The target was a macrophage migration inhibitory factor family protein from Marinomonas.

Target sequence: MFRIRVRGLPFEDLEFLSERLIRKLASLTDLPASLFTLEYEKSIYLSVAGASSGFPYFEISWLNSSPQLKPKIATSIEELVRTAVEPQQEIVVVFHDIDEQNYFKNGKHV

Starting nanobody, numbered sequentially along the chain: QVQLVESGGGLVQVGGSLRLSCVVSGSISSNSAYGWYRQAPGKRREMVADIFADGDADYAGSVKGRFTISRDNAKKTSYLQMNNVKPEDTGVYYCRLLNRGTYWGQGTQVTVSS

Backbone model:
Amino acid sequence: MFRIRVRGLPFEDLEFLSERLIRKLASLTDLPASLFTLEYEKSIYLSVAGASSGFPYFEISWLNSSPQLKPKIATSIEELVRTAVEPQQEIVVVFHDIDEQNYFKNGKHV
Amino acid sequence: QVQLVESGGGLVQVGGSLRLSCVVSGSISSNSAYGWYRQAPGKRREMVADIFADGDADYAGSVKGRFTISRDNAKKTSYLQMNNVKPEDTGVYYCRLLNRGTYWGQGTQVTVSS
């Protein structure tokens, strides 16, 4: 299980990049692409001046993660997303490691 | 300043062919990507095809086998070759460039007549 939740990027931009993003990450992790899910989340960012555009924010929930791959995954996401955003735009990637004891599918452990 | 200009639209008979061009003015990065989209009256704009700098291309299911996207990096141009066109291919076709930011062209009308 490799779940990617994305905020702060327009749907059309994420849709455009989605297949290439999944293929790249599957290759880096040596996992089948079927283990990857990509979710678009619409969100409103707030600041002292009211609503703001926010920034691309990627949350990765990764079952039995390989910590040594995290820098390469984060760099690959940045490189691909950068094609769609301004040079100064922040792009944030956060990892949530999932232990298999905390992961149930259809009521059972994997 | 990056600008995109589409051309090649017009009237085409069912089963015919048409080639759209999208010419980019200004700086273009080596990892840029082009997309072609279309919008029929009363419908949402939909993806038709895209192509990345390495030549990797993807297509909407409705156009696979009939349309071909290509790019000529020396001319800063993307092409959409439309073959065996159908009435449902009618719409305004837009070029999109991902080049450290997102850029759209003005659109070119394609009308498929029976």
């Amino acid at each position: 299980m490799f779940r990617i939740r994305v905020r702060g990027l327009p749907f059309e931009d994420l849709e455009f990049l989605s297949e290439r993003l999944i293929r790249k990450l599957a290759s880096l992790t040596d996992l089948p692409a079927s283990l990857f899910t990509l979710e678009y989340e619409k969100s409103i960012y707030l600041s002292v001046a009211g609503a703001s555009s926010g920034f691309p924010y990627f949350e990765i929930s990764w079952l039995n993660s390989s910590p040594q791959l995290k820098p390469k995954i984060a760099t690959s996401i940045e490189e691909l997303v950068r094609t769609a955003v301004e040079p100064q735009q922040e792009i944030v990637v956060v990892f949530h490691d999932i232990d298999e004891q905390n992961y149930f599918k259809n009521g059972k452990h994997v | 300043q990056v600008q995109l200009v589409e051309s090649g639209g017009g009237l085409v008979q069912v089963g015919g062919s048409l080639r759209l061009s999208c010419v980019v003015s200004g700086s273009i990065s080596s990892n840029s990507a082009y997309g072609w989209y279309r919008q029929a009256p009363g419908k949402r704009r939909e993806m038709v095809a895209d192509i990345f700098a390495d030549g990797d291309a993807d297509y909407a299911g409705s156009v696979k086998g009939r349309f071909t996207i290509s790019r000529d990096n020396a001319k800063k141009t993307s092409y959409l070759q439309m073959n065996n066109v159908k009435p449902e291919d009618t719409g305004v076709y837009y070029c999109r460039l991902l080049n450290r930011g997102t850029y759209w062209g003005q659109g070119t009308q394609v009308t498929v007549s029976s």

All structures and binding effects here were predictions from computer models, not measurements.

## Trial 1: Y34→I + T102→R

We begin with the binder's Y34, in CDR1, which grazed the target's F16, and its T102, in CDR3, which grazed the target's D13. With Y34→I + T102→R, the modelled complex seemed far more loosely bound, and the starting design remained the current lead. The variant had no reliable placement on the target. Arginine near an aspartate sounds attractive, but it may have been too long, or position 34 may have needed its ring.

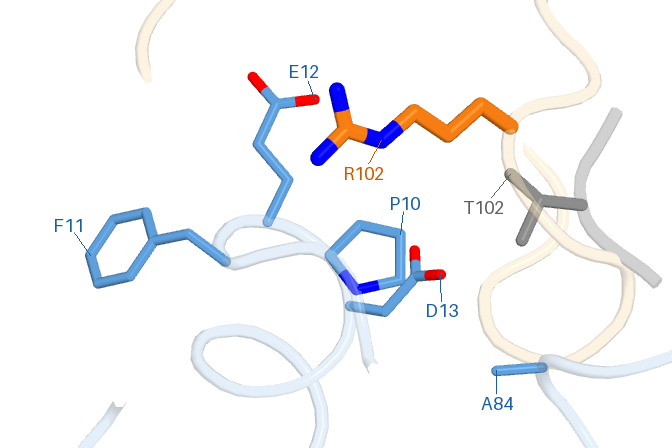
T102→R overlaid on the earlier pose, with the old side chain gray, the new one orange and target residues, including E12, D13 and A84, blue. These views use one predicted model apiece and draw its polar contacts as dashes; only those that persist from model to model count as bonds in the text.

## Trial 2: D50→F + T102→R

The same T102 edit came with one in CDR2, where the binder's D50 rested against target F16. Scoring placed the pair far below the current lead in predicted binding. Again, no convincing complex emerged. Both variants so far shared R102, which made it a suspect, though it was never tested alone.

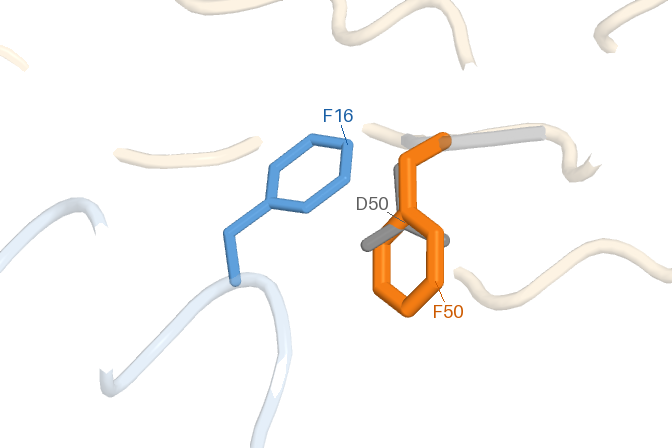
D50→F overlaid on the earlier pose, with target F16.

## Trial 3: Y34→F + R100→Y

Binder Y34 lay at the edge of target F16, while R100, in CDR3, leaned on target P87 and made a backbone hydrogen bond with T83. Carrying Y34→F + R100→Y, the binder was predicted to bind better, and it became the current lead.

F34 kept the light touch on F16. Y100 kept the backbone bond and lay against both R82 and P87 of the target. A flat ring suits proline and the long stem of arginine, and the edit also removed a positive charge near R82. That plausibly helped, though F34 may have contributed too.

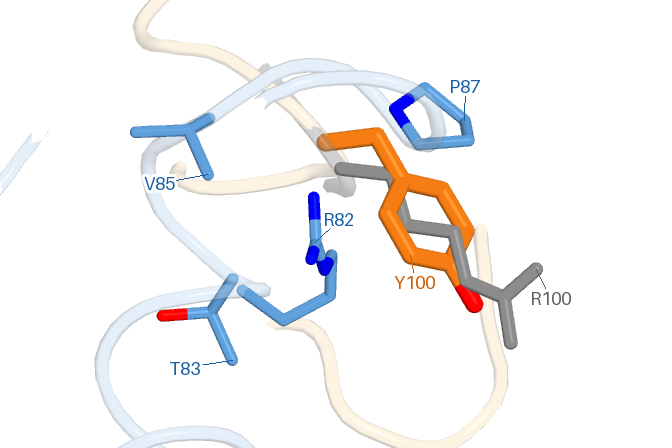
R100→Y with target R82, T83, V85 and P87.

## Trial 4: N99→E + Y100→T

Binder N99 and Y100 both hydrogen-bonded to target T83, backbone to backbone, and Y100 also covered R82 and P87. The prediction for N99→E + Y100→T was strongly affinity-reducing.

E99 only brushed T83, and T100 met target E86 instead. Elsewhere, the binder's G101 lost its own backbone bond to T83, and R96 lost its salt bridge to target D13. New contacts, including a salt bridge from binder D58 to target R23, apparently could not compensate for CDR3 slipping out of position.

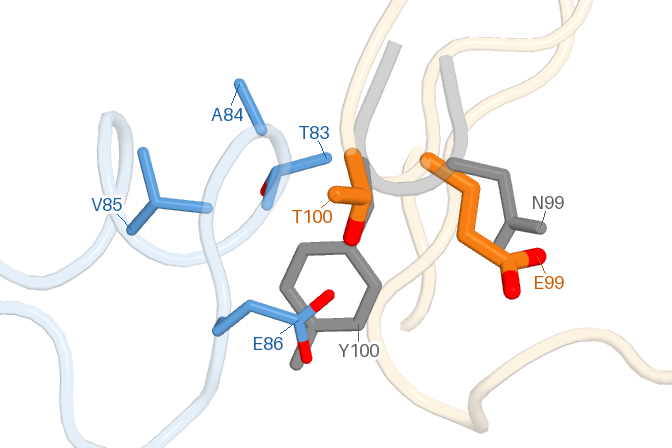
N99→E + Y100→T with target T83, A84, V85 and E86, the old binder overlaid on the new pose.

## Trial 5: F34→L + D58→I

The binder's F34 skimmed target F16, and its D58, in CDR2, sat near the like charge of target E19. Per the model, F34→L + D58→I probably impaired recognition severely. No dependable pose was found. Removing a repulsion should help, but isoleucine may have suited these charged surroundings poorly, and position 34 had again lost its ring.

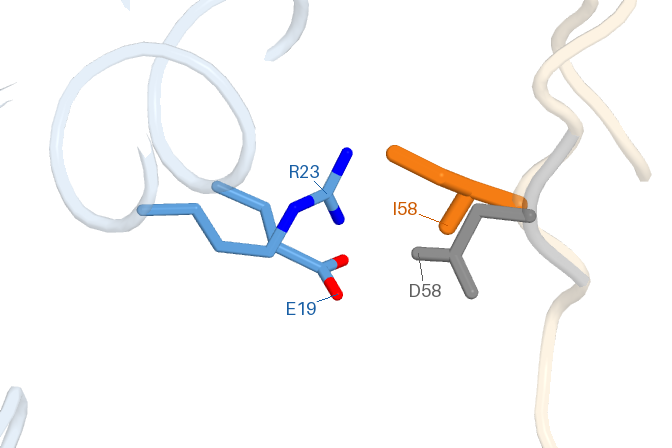
D58→I overlaid on the earlier pose, with target E19 and R23.

## Trial 6: R96→Q + Y100→E

In CDR3, binder R96 formed a salt bridge with target D13, hydrogen-bonded to the backbone of E12, and lay against E12 and F16. Y100 covered target R82 and P87. With R96→Q + Y100→E, the predicted complex seemed much more loosely bound, and its geometry was uncertain. Glutamine cannot make that salt bridge and glutamate has no ring, so two anchors probably weakened together.

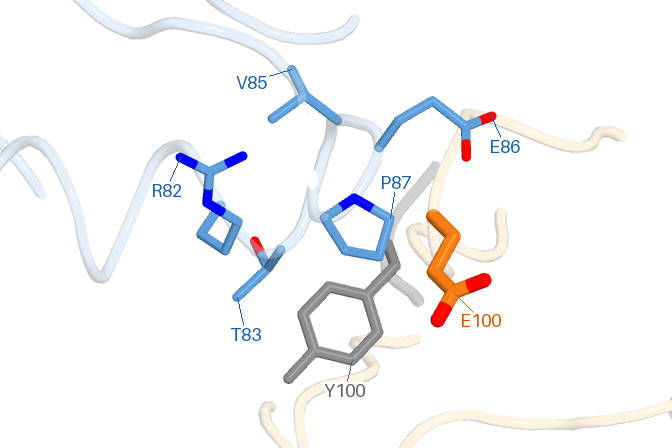
Y100→E with target R82, T83, V85, E86 and P87.

## Trial 7: N31→A + G101→M

Binder N31, in CDR1, lightly touched target E79 and T83, while G101 made a backbone bond with T83. Scoring put the predicted binding of N31→A + G101→M well below that of the current lead.

A31 still grazed T83, but M101 merely brushed target A84, without the backbone bond. CDR2 gained contacts with target L80, R20 and R23, to no net benefit. Glycine permits backbone shapes that other residues resist, and the loop may have needed one.

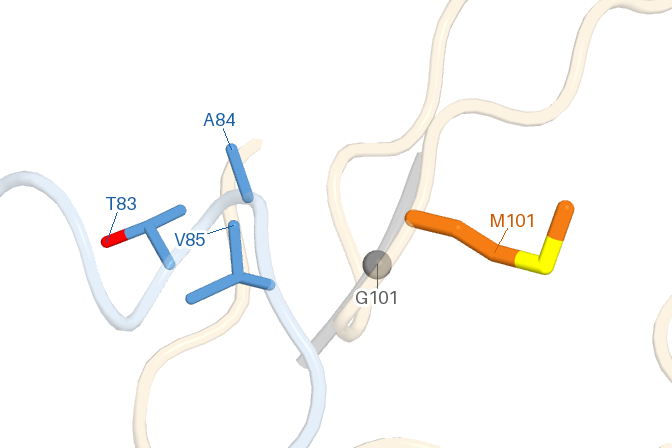
G101→M with target T83, A84 and V85.

## Trial 8: D58→H + R96→F

Binder D58 faced target E19, and R96 held target E12 and D13 while touching F16. Carrying D58→H + R96→F, the binder was expected to bind worse than the current lead.

H58 grazed target E19 and R20. F96 met F16 but made neither of arginine's polar bonds. Binder T102 lost a hydrogen bond to D13, and a salt bridge to R20 shifted from binder D54 to D50. Losing the hold on E12 and D13 probably outweighed any relief near E19.

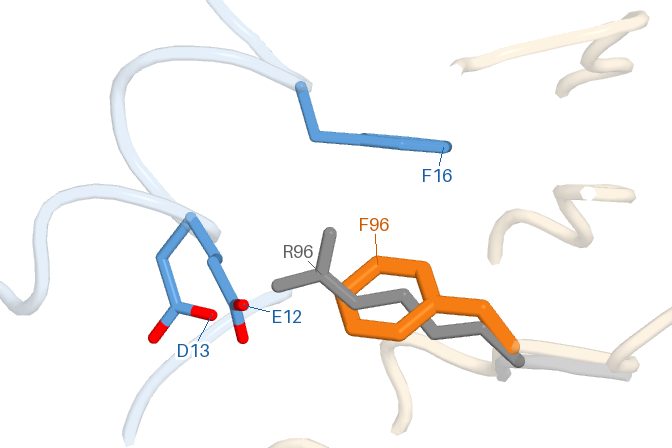
R96→F with target E12, D13 and F16.

## Trial 9: A33→V + R96→N

The binder's A33, in CDR1, sat against target F16, and R96 paired with target D13. For A33→V + R96→N, the computed effect was a large loss of affinity. The model could not dock this variant convincingly. Asparagine is short and neutral, so it probably could not replace the arginine, and valine may have crowded F16.

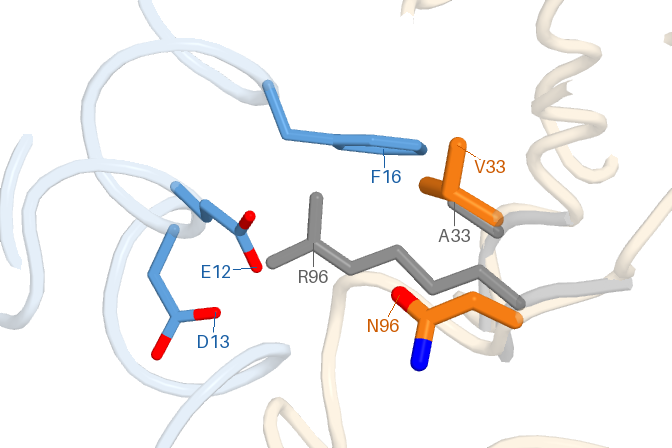
A33→V + R96→N overlaid on the earlier pose, with target E12, D13 and F16.

## Trial 10: D54→Q + T102→Y

Binder D54, in CDR2, formed a salt bridge with target R20, and T102 hydrogen-bonded to target D13. According to the model, D54→Q + T102→Y probably did great harm to recognition. There was no trustworthy pose to inspect, but the lost negative charge or the bulk at 102 could have been responsible.

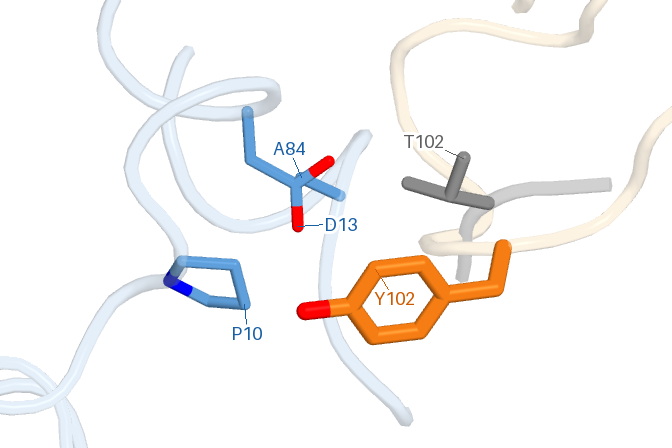
T102→Y overlaid on the earlier pose, with target P10, D13 and A84.

## Trial 11: A33→G + L98→P

Binder A33 touched target F16, while L98, in CDR3, nestled among F16, L17, T83 and A84, spanning two helices. With A33→G + L98→P, the modelled complex seemed far looser, with no settled arrangement. Both edits removed hydrophobic surface from beside F16, and proline may also have bent the backbone leading to T83.

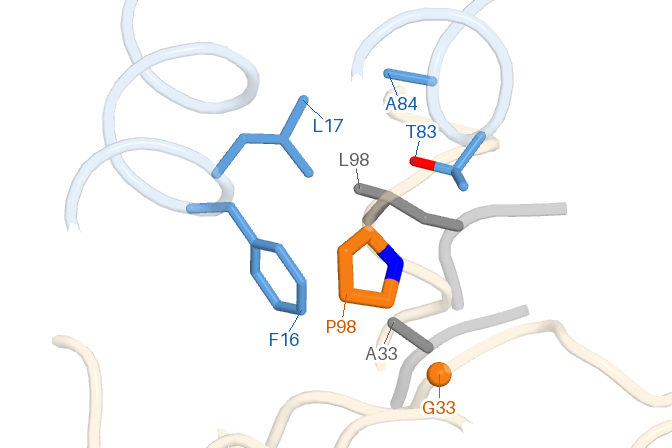
A33→G + L98→P overlaid on the earlier pose, with target F16, L17, T83 and A84.

## Trial 12: F34→D + T102→L

Here binder F34 had only marginal contact with target F16, and T102 had its hydrogen bond to D13. Scoring left F34→D + T102→L far beneath the current lead in predicted binding. Its placement was unresolved. Leucine has no hydroxyl to offer D13, and since F34 contacted so little, its ring may have served mainly to support the nanobody's own structure.

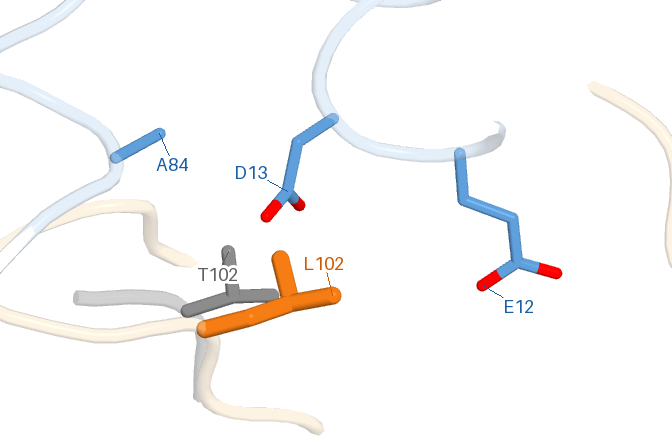
T102→L overlaid on the earlier pose, with target E12, D13 and A84.

## Trial 13: F52→L + G101→P

The binder's F52, in CDR2, lay across target F16, L17 and R20, and G101 bonded to the backbone of T83. Carrying F52→L + G101→P, the binder was predicted to bind much worse. No credible pose came back. Leucine offers less surface than phenylalanine, and proline is rigid and lacks a backbone NH, so either could have undone the fit.

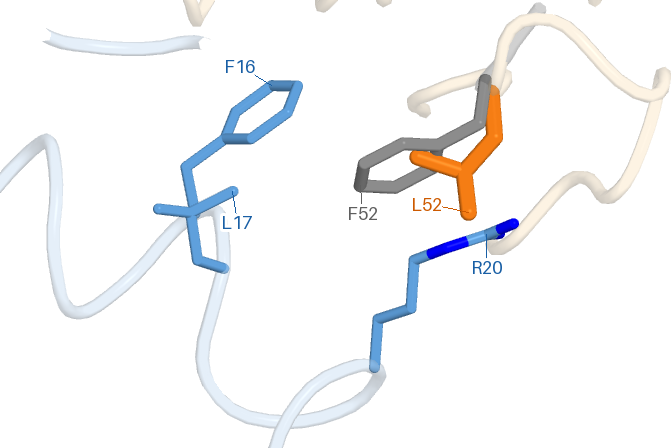
F52→L overlaid on the earlier pose, with target F16, L17 and R20.

## Trial 14: F52→W + D58→N

Binder F52 covered target F16, L17 and R20, and D58 still faced the negative charge of E19. The prediction for F52→W + D58→N was affinity-enhancing, and this design became the current lead.

W52 kept those contacts and reached target L80 and T83 on the other helix. N58 lightly touched target E19 and R23. The larger ring probably filled the space between the helices, while asparagine removed a repulsion and stayed polar. We cannot say which mattered more.

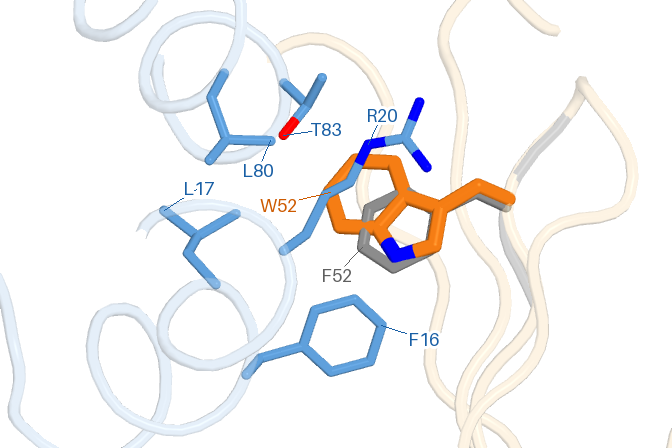
F52→W with target F16, L17, R20, L80 and T83.

## Trial 15: D50→Y + N99→S

Binder D50 rested against target F16, and N99 held T83 through its backbone. Per the model, D50→Y + N99→S probably enhanced recognition, making this the current lead.

Y50 lay against F16 and hydrogen-bonded to target E19, while S99 preserved the backbone bond. Tyrosine plausibly suited both neighbours, with a ring for one and a hydroxyl for the other. The phenylalanine of trial 2 lacked that hydroxyl, but it also came with R102, so the comparison was not clean.

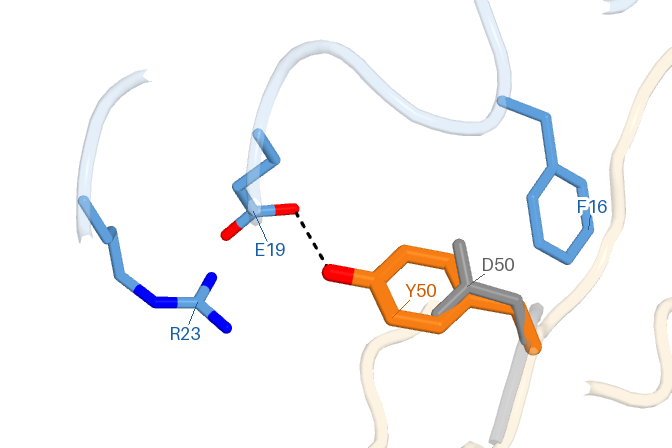
D50→Y with target F16, E19 and R23.

## Trial 16: N31→V + G35→F

In CDR1, binder N31 skimmed target R20, E79 and T83, and G35 skimmed F16. With N31→V + G35→F, the computed complex seemed far more loosely bound. It had no reliable pose, and such faint contacts explain little, although a ring may simply not have fitted where glycine had been.

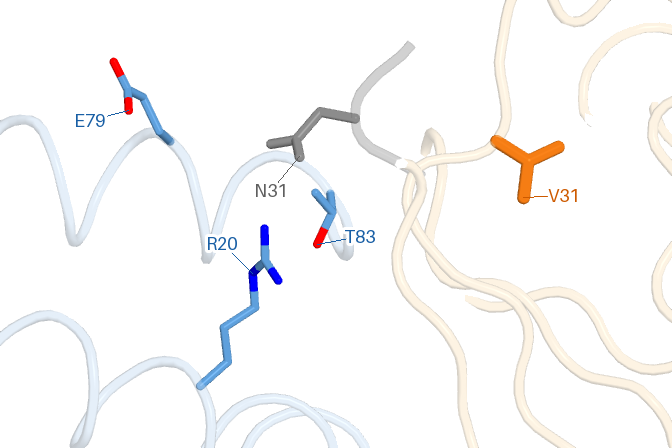
N31→V overlaid on the earlier pose, with target R20, E79 and T83.

## What this target wants

The best design came from trial 15 and carried Y34→F + D50→Y + F52→W + D58→N + N99→S + R100→Y. Its predicted binding was far better than the starting design's, and its interface was modelled with confidence.

Final sequence: QVQLVESGGGLVQVGGSLRLSCVVSGSISSNSAFGWYRQAPGKRREMVAYIWADGDANYAGSVKGRFTISRDNAKKTSYLQMNNVKPEDTGVYYCRLLSYGTYWGQGTQVTVSS

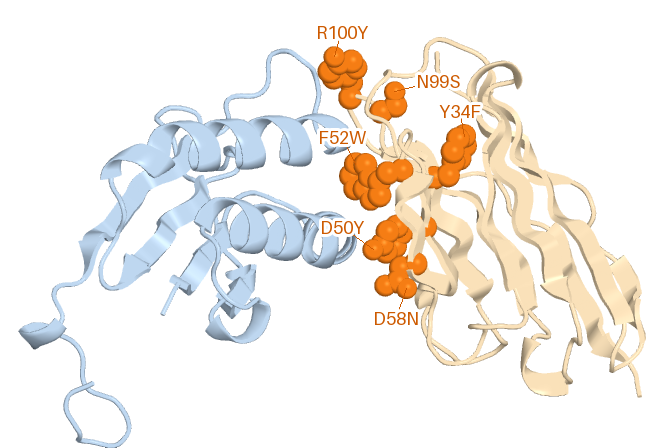
The final complex, with the target pale blue, the binder pale orange and side chains that differ from the start as orange spheres.

So what did the predictions favor? First, hydrophobic cover for target F16, supplied by the binder's A33, framework M47, Y50, W52 and L98, with the last two reaching across to the helix bearing T83. Second, matching polar partners: binder R96 for target E12 and D13, aspartates at 54 and 56 for target R20 and R23, and neutral hydrogen-bonding Y50 and N58 for target E19. Third, a CDR3 whose residues 99 to 101 bonded to the backbone of target T83, with a small polar residue at 99, glycine at 101, and a ring at 100 against target R82 and P87.

The predictions disfavored variants that replaced binder R96, A33 or G101, removed the ring at 34, 52 or 100, put proline in CDR3, or enlarged G35 or T102. Because every edit came in a pair, these preferences remain inferences rather than verdicts on single residues.